# Nanobody replacements against a bacterial glutaredoxin-like protein

The starting design was a nanobody (VHH) set against a bacterial glutaredoxin-like protein of the TM0996/MTH895 family.

Target sequence: MEIKVLGTGCNNCKKTKAVVADAIKELGLDVAVTEVQDIPSIMAYGVMSTPAIVIDEKVVSTGRVPAKSQVIQMIRQAS

Starting nanobody: QVQLVESGGGLVQPGGSLRLSCAASGFTIRDYLTIWVRQAPGKGPEWIAYIERGEIYYRDDSTKGRFTISRDNAKNTLYLQMTSLKPEDTALYYCARLQSEDEMRFYRGPGTQVTVSS

Predicted starting complex, target first:
Amino acid sequence: MEIKVLGTGCNNCKKTKAVVADAIKELGLDVAVTEVQDIPSIMAYGVMSTPAIVIDEKVVSTGRVPAKSQVIQMIRQAS
Amino acid sequence: QVQLVESGGGLVQPGGSLRLSCAASGFTIRDYLTIWVRQAPGKGPEWIAYIERGEIYYRDDSTKGRFTISRDNAKNTLYLQMTSLKPEDTALYYCARLQSEDEMRFYRGPGTQVTVSS
């Protein structure tokens, strides 16, 4: 399982990274989170807004900071 | 005041060609990331191609082979040349300019409808 956070380093992008890290910790997973920050690479995923979350190359969230419970659900649905 | 106005859409038969234009005002098009996006009914927005710092990027290899982005800095206008059009290319086409890298937001125009049908 690969988890990526797409974002240019904005405040909402930082919050999203923190929420994803908290969700991984609560689930007891050993998963690395990759940040994708350059605009061409972000757009290659087909998104028009950040922050975004990508799990196993599938975009699961765009344009918002999700709640930790929502991120946990996204991770469980991908497992 | 930033404004983008698209034109050149219309009804075209499969295999046809269209050239879309995006007239920009309130900013110098050369200085910003500018992008063509389409949205088909019931689907999310899908970017097609953009120009950033003089470099051109295409989303899909098949789209890149049929669609060509360009601009005319003297006319402050962005273009999308579309060839070999297919019914699945039917969508509202609009251009946009990056508003802020911090949150990746865009100013956009109202769009021009492209309909590919026999």

Numbering is sequential along each chain, not by an antibody scheme. The binder's CDR2 lay against a target helix carrying Pro40 and Met43, while its Ile35, Val37, Trp47 and Phe106 surrounded Met48 in the following target loop. CDR3 also reached target Thr8, Cys10 and Thr50. All structures and outcomes here were computed, and none was tested experimentally.

## Ile35Leu

Ile35 in CDR1 rested against target Met48. Replacing it with leucine was predicted to be harmless. Leucine kept that contact and binder Leu33 gained one with target Met43, but the starting design remained the baseline.

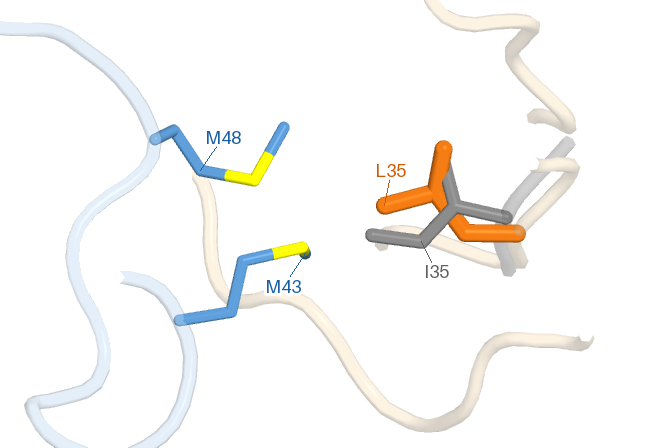
Ile35Leu beside target Met43 and Met48, with the old side chain gray, the new one orange and target residues blue. These views use one predicted model apiece and draw its polar contacts as dashes; some don't hold up in repeat predictions, and the text doesn't count them.

## Glu103Asp

Glu103 in CDR3 touched target Cys10. With aspartate, predicted binding was about the same. The shorter side chain only grazed the target, and binder Met104 lost target Val47 and Ser49, so these contacts seemed dispensable. Glutamate stayed.

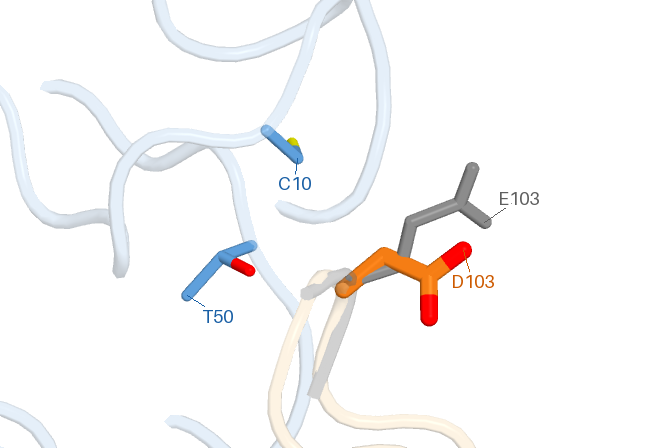
Glu103Asp with target Cys10 and Thr50.

## Phe106Leu

Phe106 in CDR3 was part of the group around target Met48. Leucine here was predicted to weaken binding greatly, and the nanobody could no longer be placed reliably. Aromatic rings pair well with methionine, and the smaller leucine probably covered it poorly.

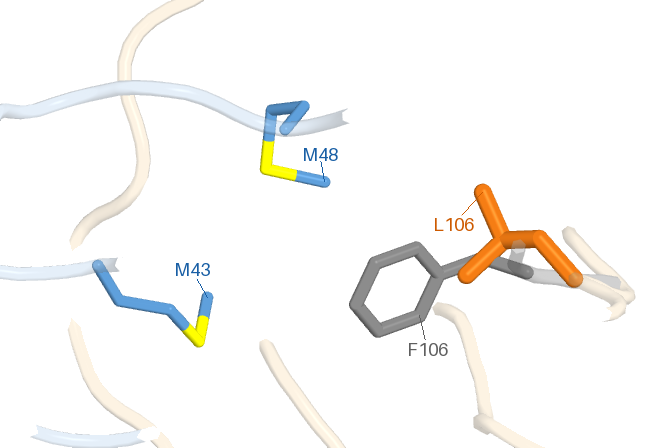
Phe106Leu laid onto the earlier design's pose, with target Met43 and Met48.

## Tyr50Glu

Tyr50 in CDR2, which leaned on target Met43, became glutamate. Predicted binding was weaker. No dependable pose emerged, but a charge would plausibly be unwelcome against this nonpolar stretch of helix.

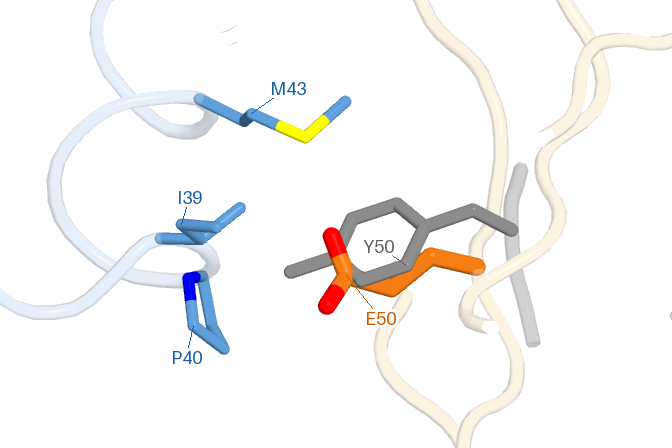
Tyr50Glu near target Ile39, Pro40 and Met43.

## Met104Leu

Met104 in CDR3 reached widely, touching target Ile39, Ile42, Met43 and the loop from Val47 to Thr50. Leucine was predicted to boost binding, and this design became the baseline. Leu104 gave up Ile39 and Ile42 but added a backbone hydrogen bond to Thr50. A shorter side chain may have let the main chain settle against the target loop.

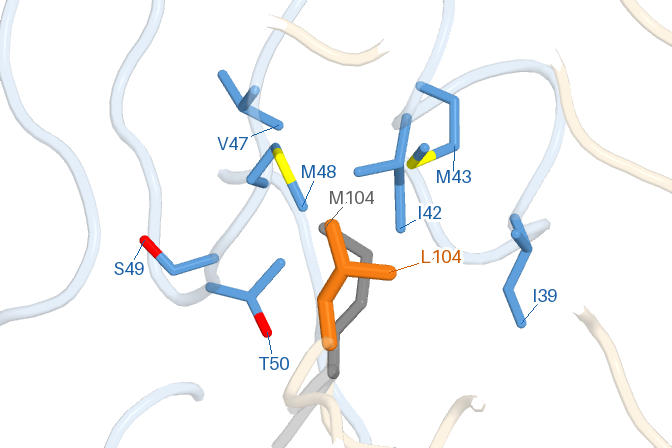
Met104Leu among target Ile39, Ile42, Met43 and Val47 through Thr50.

## Tyr50Phe

This replacement removed the hydroxyl from binder Tyr50, the neighbor of target Met43. It was predicted to be harmless, though it was not carried forward. Phenylalanine kept Met43 and also reached target Pro40, suggesting that the hydroxyl contributed little.

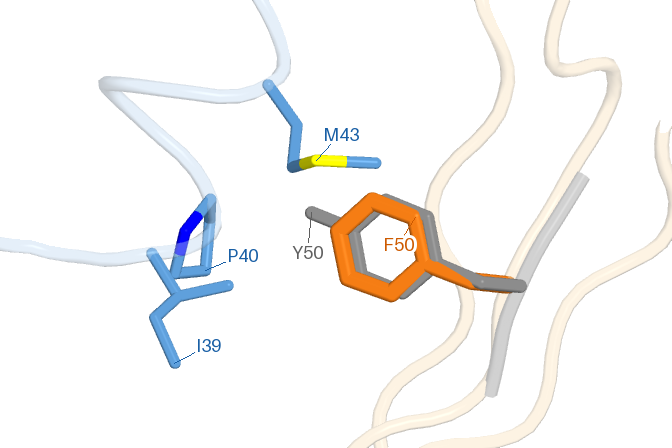
Tyr50Phe near target Ile39, Pro40 and Met43.

## Tyr57Leu

Tyr57 in CDR2 lay against target Pro40. Leucine was predicted to be very harmful. It scarcely reached the proline, and new contacts from binder Ile35 and Phe106 to target Met43 did not compensate. The likely loss was a flat aromatic face, a good partner for a proline ring.

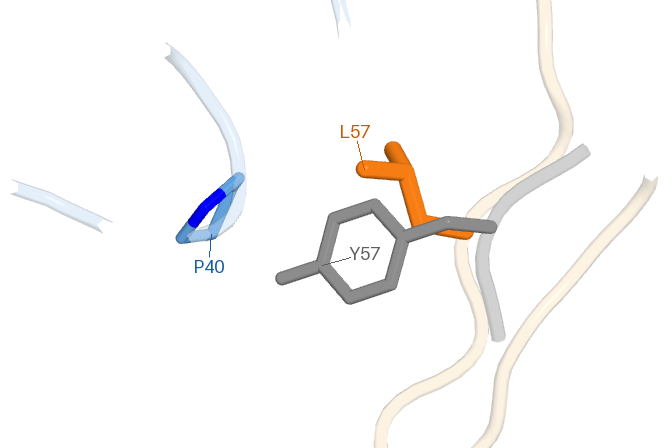
Tyr57Leu beside target Pro40.

## Leu33Met

Leu33 in CDR1 only brushed target Ile39. Methionine left predicted binding essentially unchanged, so leucine stayed. The longer side chain did pack against target Ile39 and Met43, but the gain may have been offset by the cost of immobilizing it.

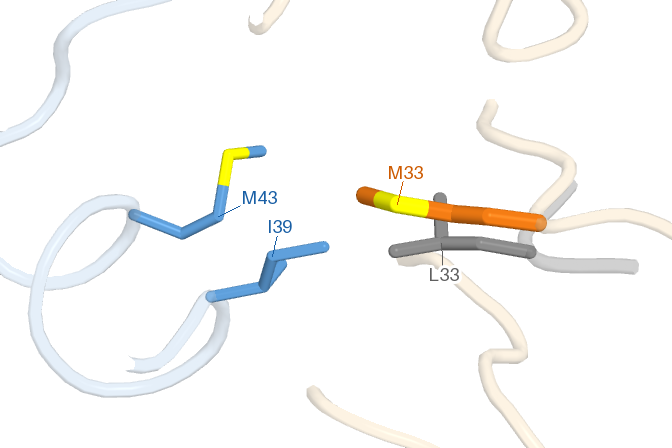
Leu33Met with target Ile39 and Met43.

## Glu101Leu

Glu101 in CDR3 had no consistent target contact in this baseline. Leucine was predicted to diminish binding. It touched target Ile39 and made a backbone hydrogen bond to Thr8, while binder Glu103 bonded to target Asn12. However, binder Leu104 lost target Met43 and Val47, so CDR3 may have shifted to a poorer overall fit.

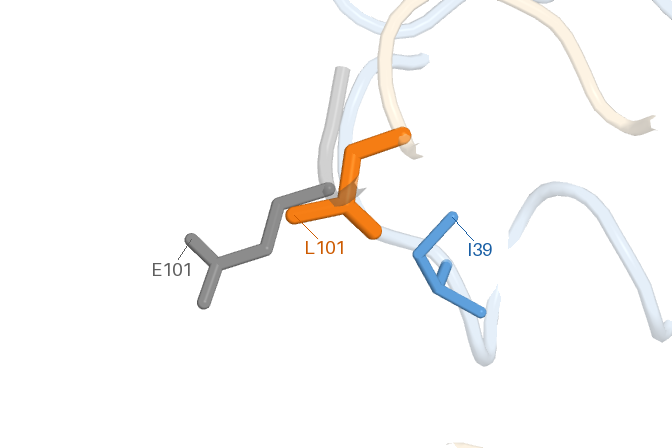
Glu101Leu beside target Ile39.

## Leu98Trp

Leu98 in CDR3, in marginal contact with target Ile39, became tryptophan. Predicted binding was far weaker, and the placement of the nanobody became uncertain. The bulky ring may have crowded the interface or distorted CDR3, since a light contact need not mean spare room.

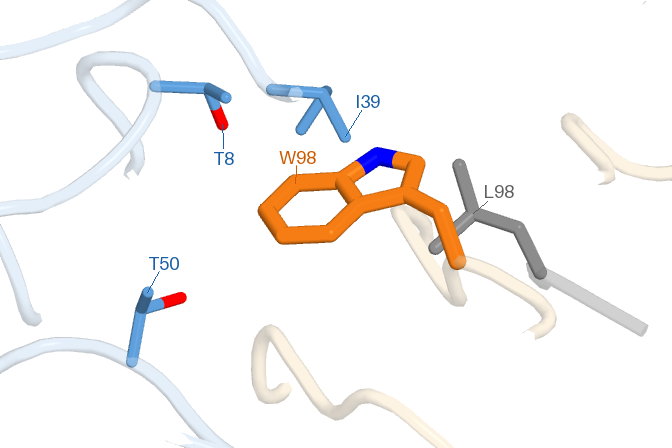
Leu98Trp with target Thr8, Ile39 and Thr50.

## Glu52Met

Glu52 in CDR2 skimmed target Ile39 and Pro40. Methionine was predicted to be helpful and joined Leu104 in the baseline. It packed against both helix residues, although binder Leu104 lost target Val47. A flexible nonpolar chain probably suited this patch better than a carboxylate, which is costly to strip of water.

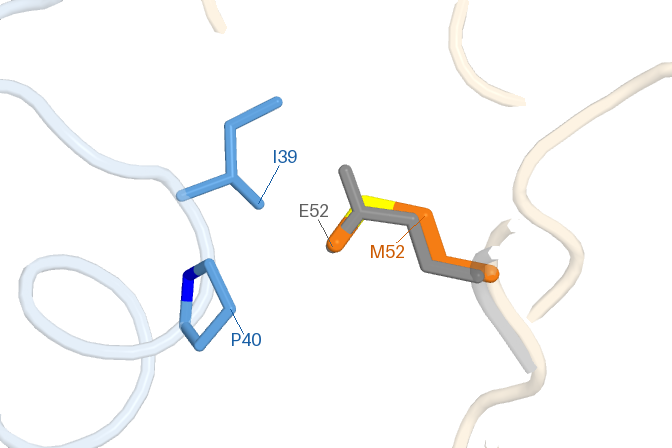
Glu52Met beside target Ile39 and Pro40.

## Leu104Val

Binder Leu104 touched target Met43, Met48, Ser49 and Thr50, with a backbone hydrogen bond to the last. Shortening it to valine was predicted to strengthen binding, giving a baseline with Met52 and Val104.

Valine packed against only Ser49 and Thr50, but added a hydrogen bond between its own backbone and that of Thr50. Binder Glu103 also gained a backbone hydrogen bond to target Thr8. Valine is compact and favors an extended main chain, so the progression from methionine through leucine to valine may have traded side-chain reach for better backbone pairing.

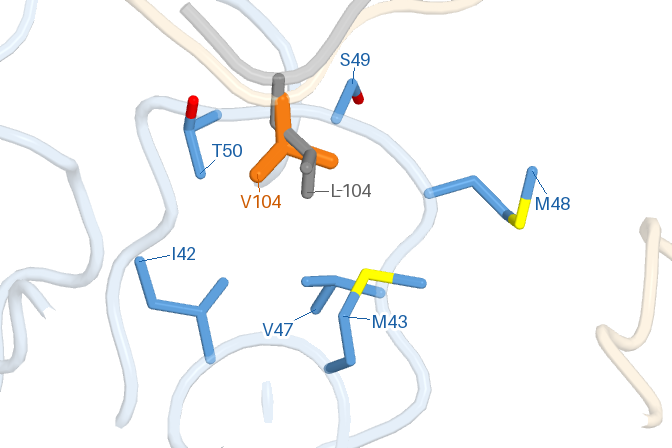
Leu104Val among target Ile42, Met43 and Val47 through Thr50.

## Arg105His

Arg105 in CDR3 made only glancing contact with target Met48, Thr50 and Gly63. Histidine was predicted to be harmful. It still grazed Met48 and Thr50, and so small a change in contacts did not explain the result.

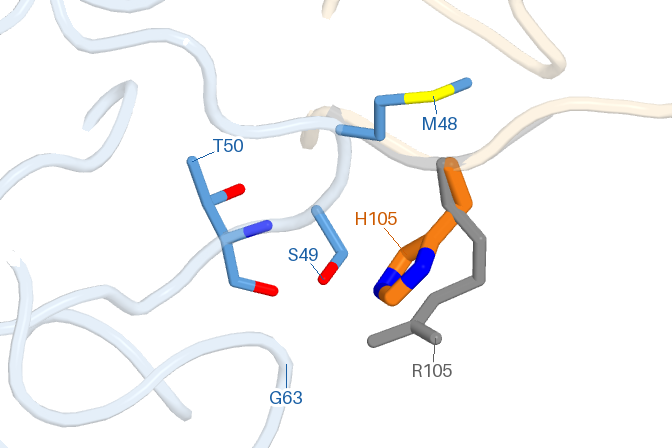
Arg105His with target Met48, Ser49, Thr50 and Gly63.

## Asp102Ile

Asp102 in CDR3 made a backbone hydrogen bond to target Thr8. With isoleucine, predicted binding held steady and the baseline stood. The bond survived, as might be expected of a main-chain interaction, although binder Glu101 lost the one it had to Thr8 in this baseline.

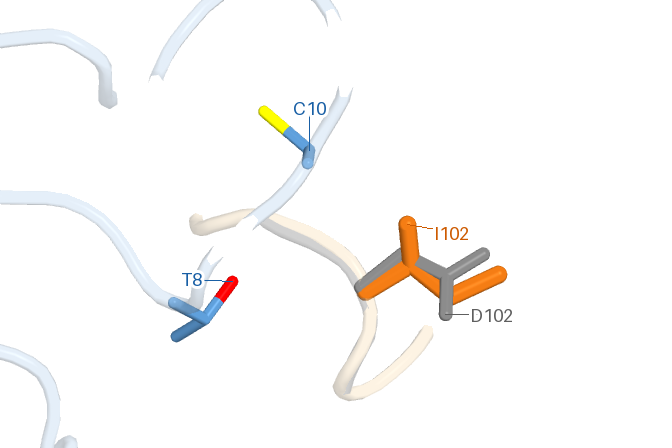
Asp102Ile near target Thr8 and Cys10.

## Tyr57Phe

Binder Tyr57, resting on target Pro40, became phenylalanine. The replacement was predicted to be harmless but was not kept. Packing on Pro40 persisted, while binder Glu101 lost its bond to target Thr8. Set beside the leucine design, this pointed to the ring as the useful part.

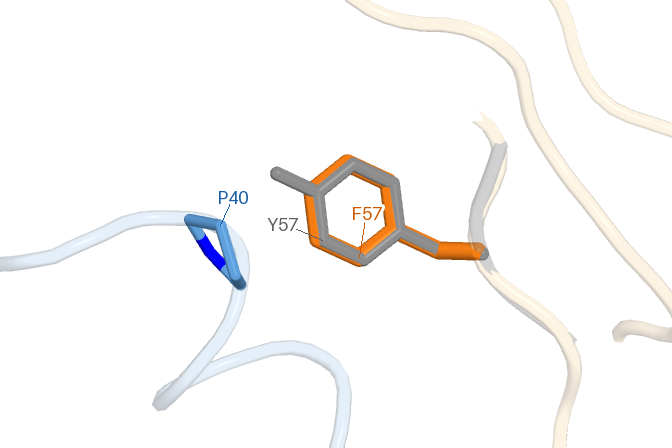
Tyr57Phe beside target Pro40.

## Tyr50Met

Binder Tyr50 still sat against target Met43. Methionine in its place was predicted to weaken binding. It touched target Pro40 and Met43, and binder Glu101 swapped its bond to target Thr8 for contact with Ile39. Nonpolar character alone was apparently insufficient, perhaps because a rigid ring fitted better.

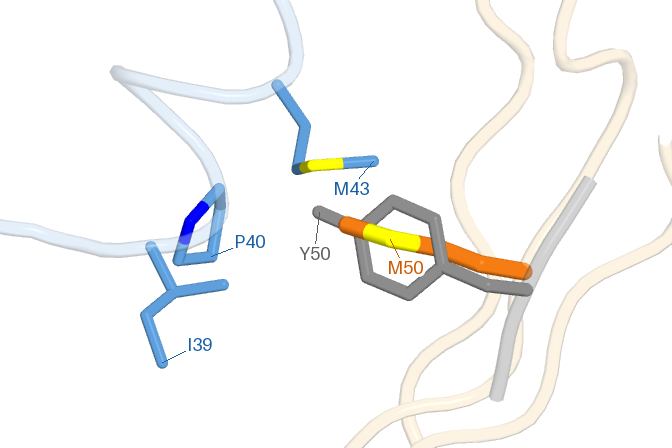
Tyr50Met near target Ile39, Pro40 and Met43.

## Tyr50Phe alongside Met52 and Val104

Phenylalanine again replaced binder Tyr50 next to target Met43, now in the updated baseline. Predicted binding was about the same, and tyrosine stayed. The ring touched target Pro40 and Met43, and binder Val104 reached target Met48. Binder Glu101 made the same swap as in Tyr50Met, suggesting that the missing ring, more than the swap, had hurt that design.

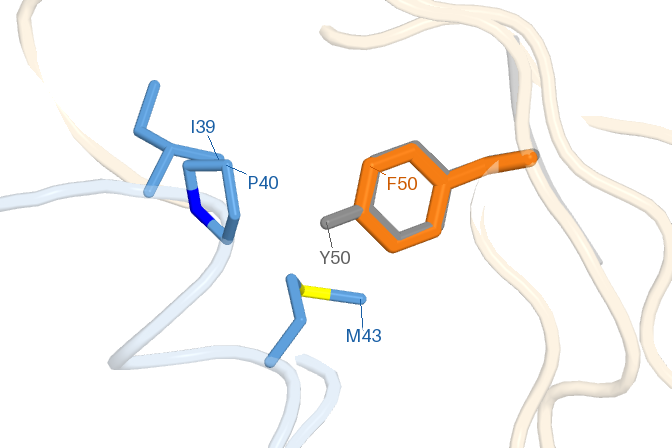
Tyr50Phe in the later baseline, near target Ile39, Pro40 and Met43.

## Glu52Met and Met104Val together

The best design differed from the start by Glu52Met and Met104Val, and its predicted binding was far stronger, with a confidently modelled interface.

Final nanobody: QVQLVESGGGLVQPGGSLRLSCAASGFTIRDYLTIWVRQAPGKGPEWIAYIMRGEIYYRDDSTKGRFTISRDNAKNTLYLQMTSLKPEDTALYYCARLQSEDEVRFYRGPGTQVTVSS

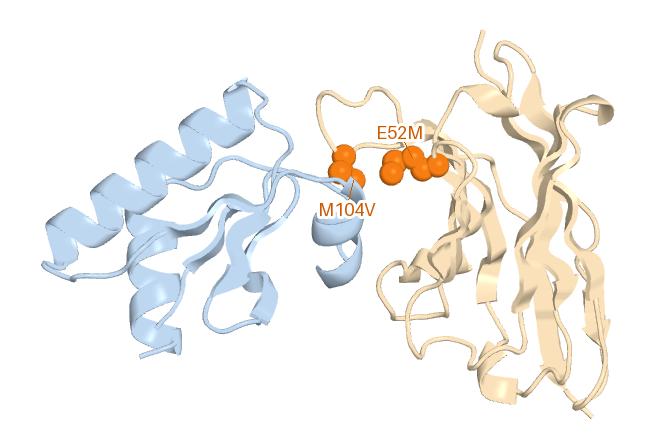
The final complex, with the target pale blue, the binder pale orange and the Glu52Met and Met104Val side chains as orange spheres.

The predictions favored nonpolar cover for the target helix: aromatic rings at binder positions 50 and 57 against target Met43 and Pro40, with tyrosine or phenylalanine serving about equally, and methionine at 52 against target Ile39 and Pro40. Around target Met48 they favored keeping binder Phe106, which sat alongside the untested framework residues Val37, Pro45 and Trp47. In CDR3 they favored a compact valine at 104 pairing its backbone with target Thr50, while positions 101 to 103 made backbone hydrogen bonds to target Thr8.

They argued against giving up the rings at binder positions 50, 57 and 106, and against tryptophan at 98, leucine at 101 and histidine at 105. Extra side-chain contacts alone were a poor guide to stronger predicted binding.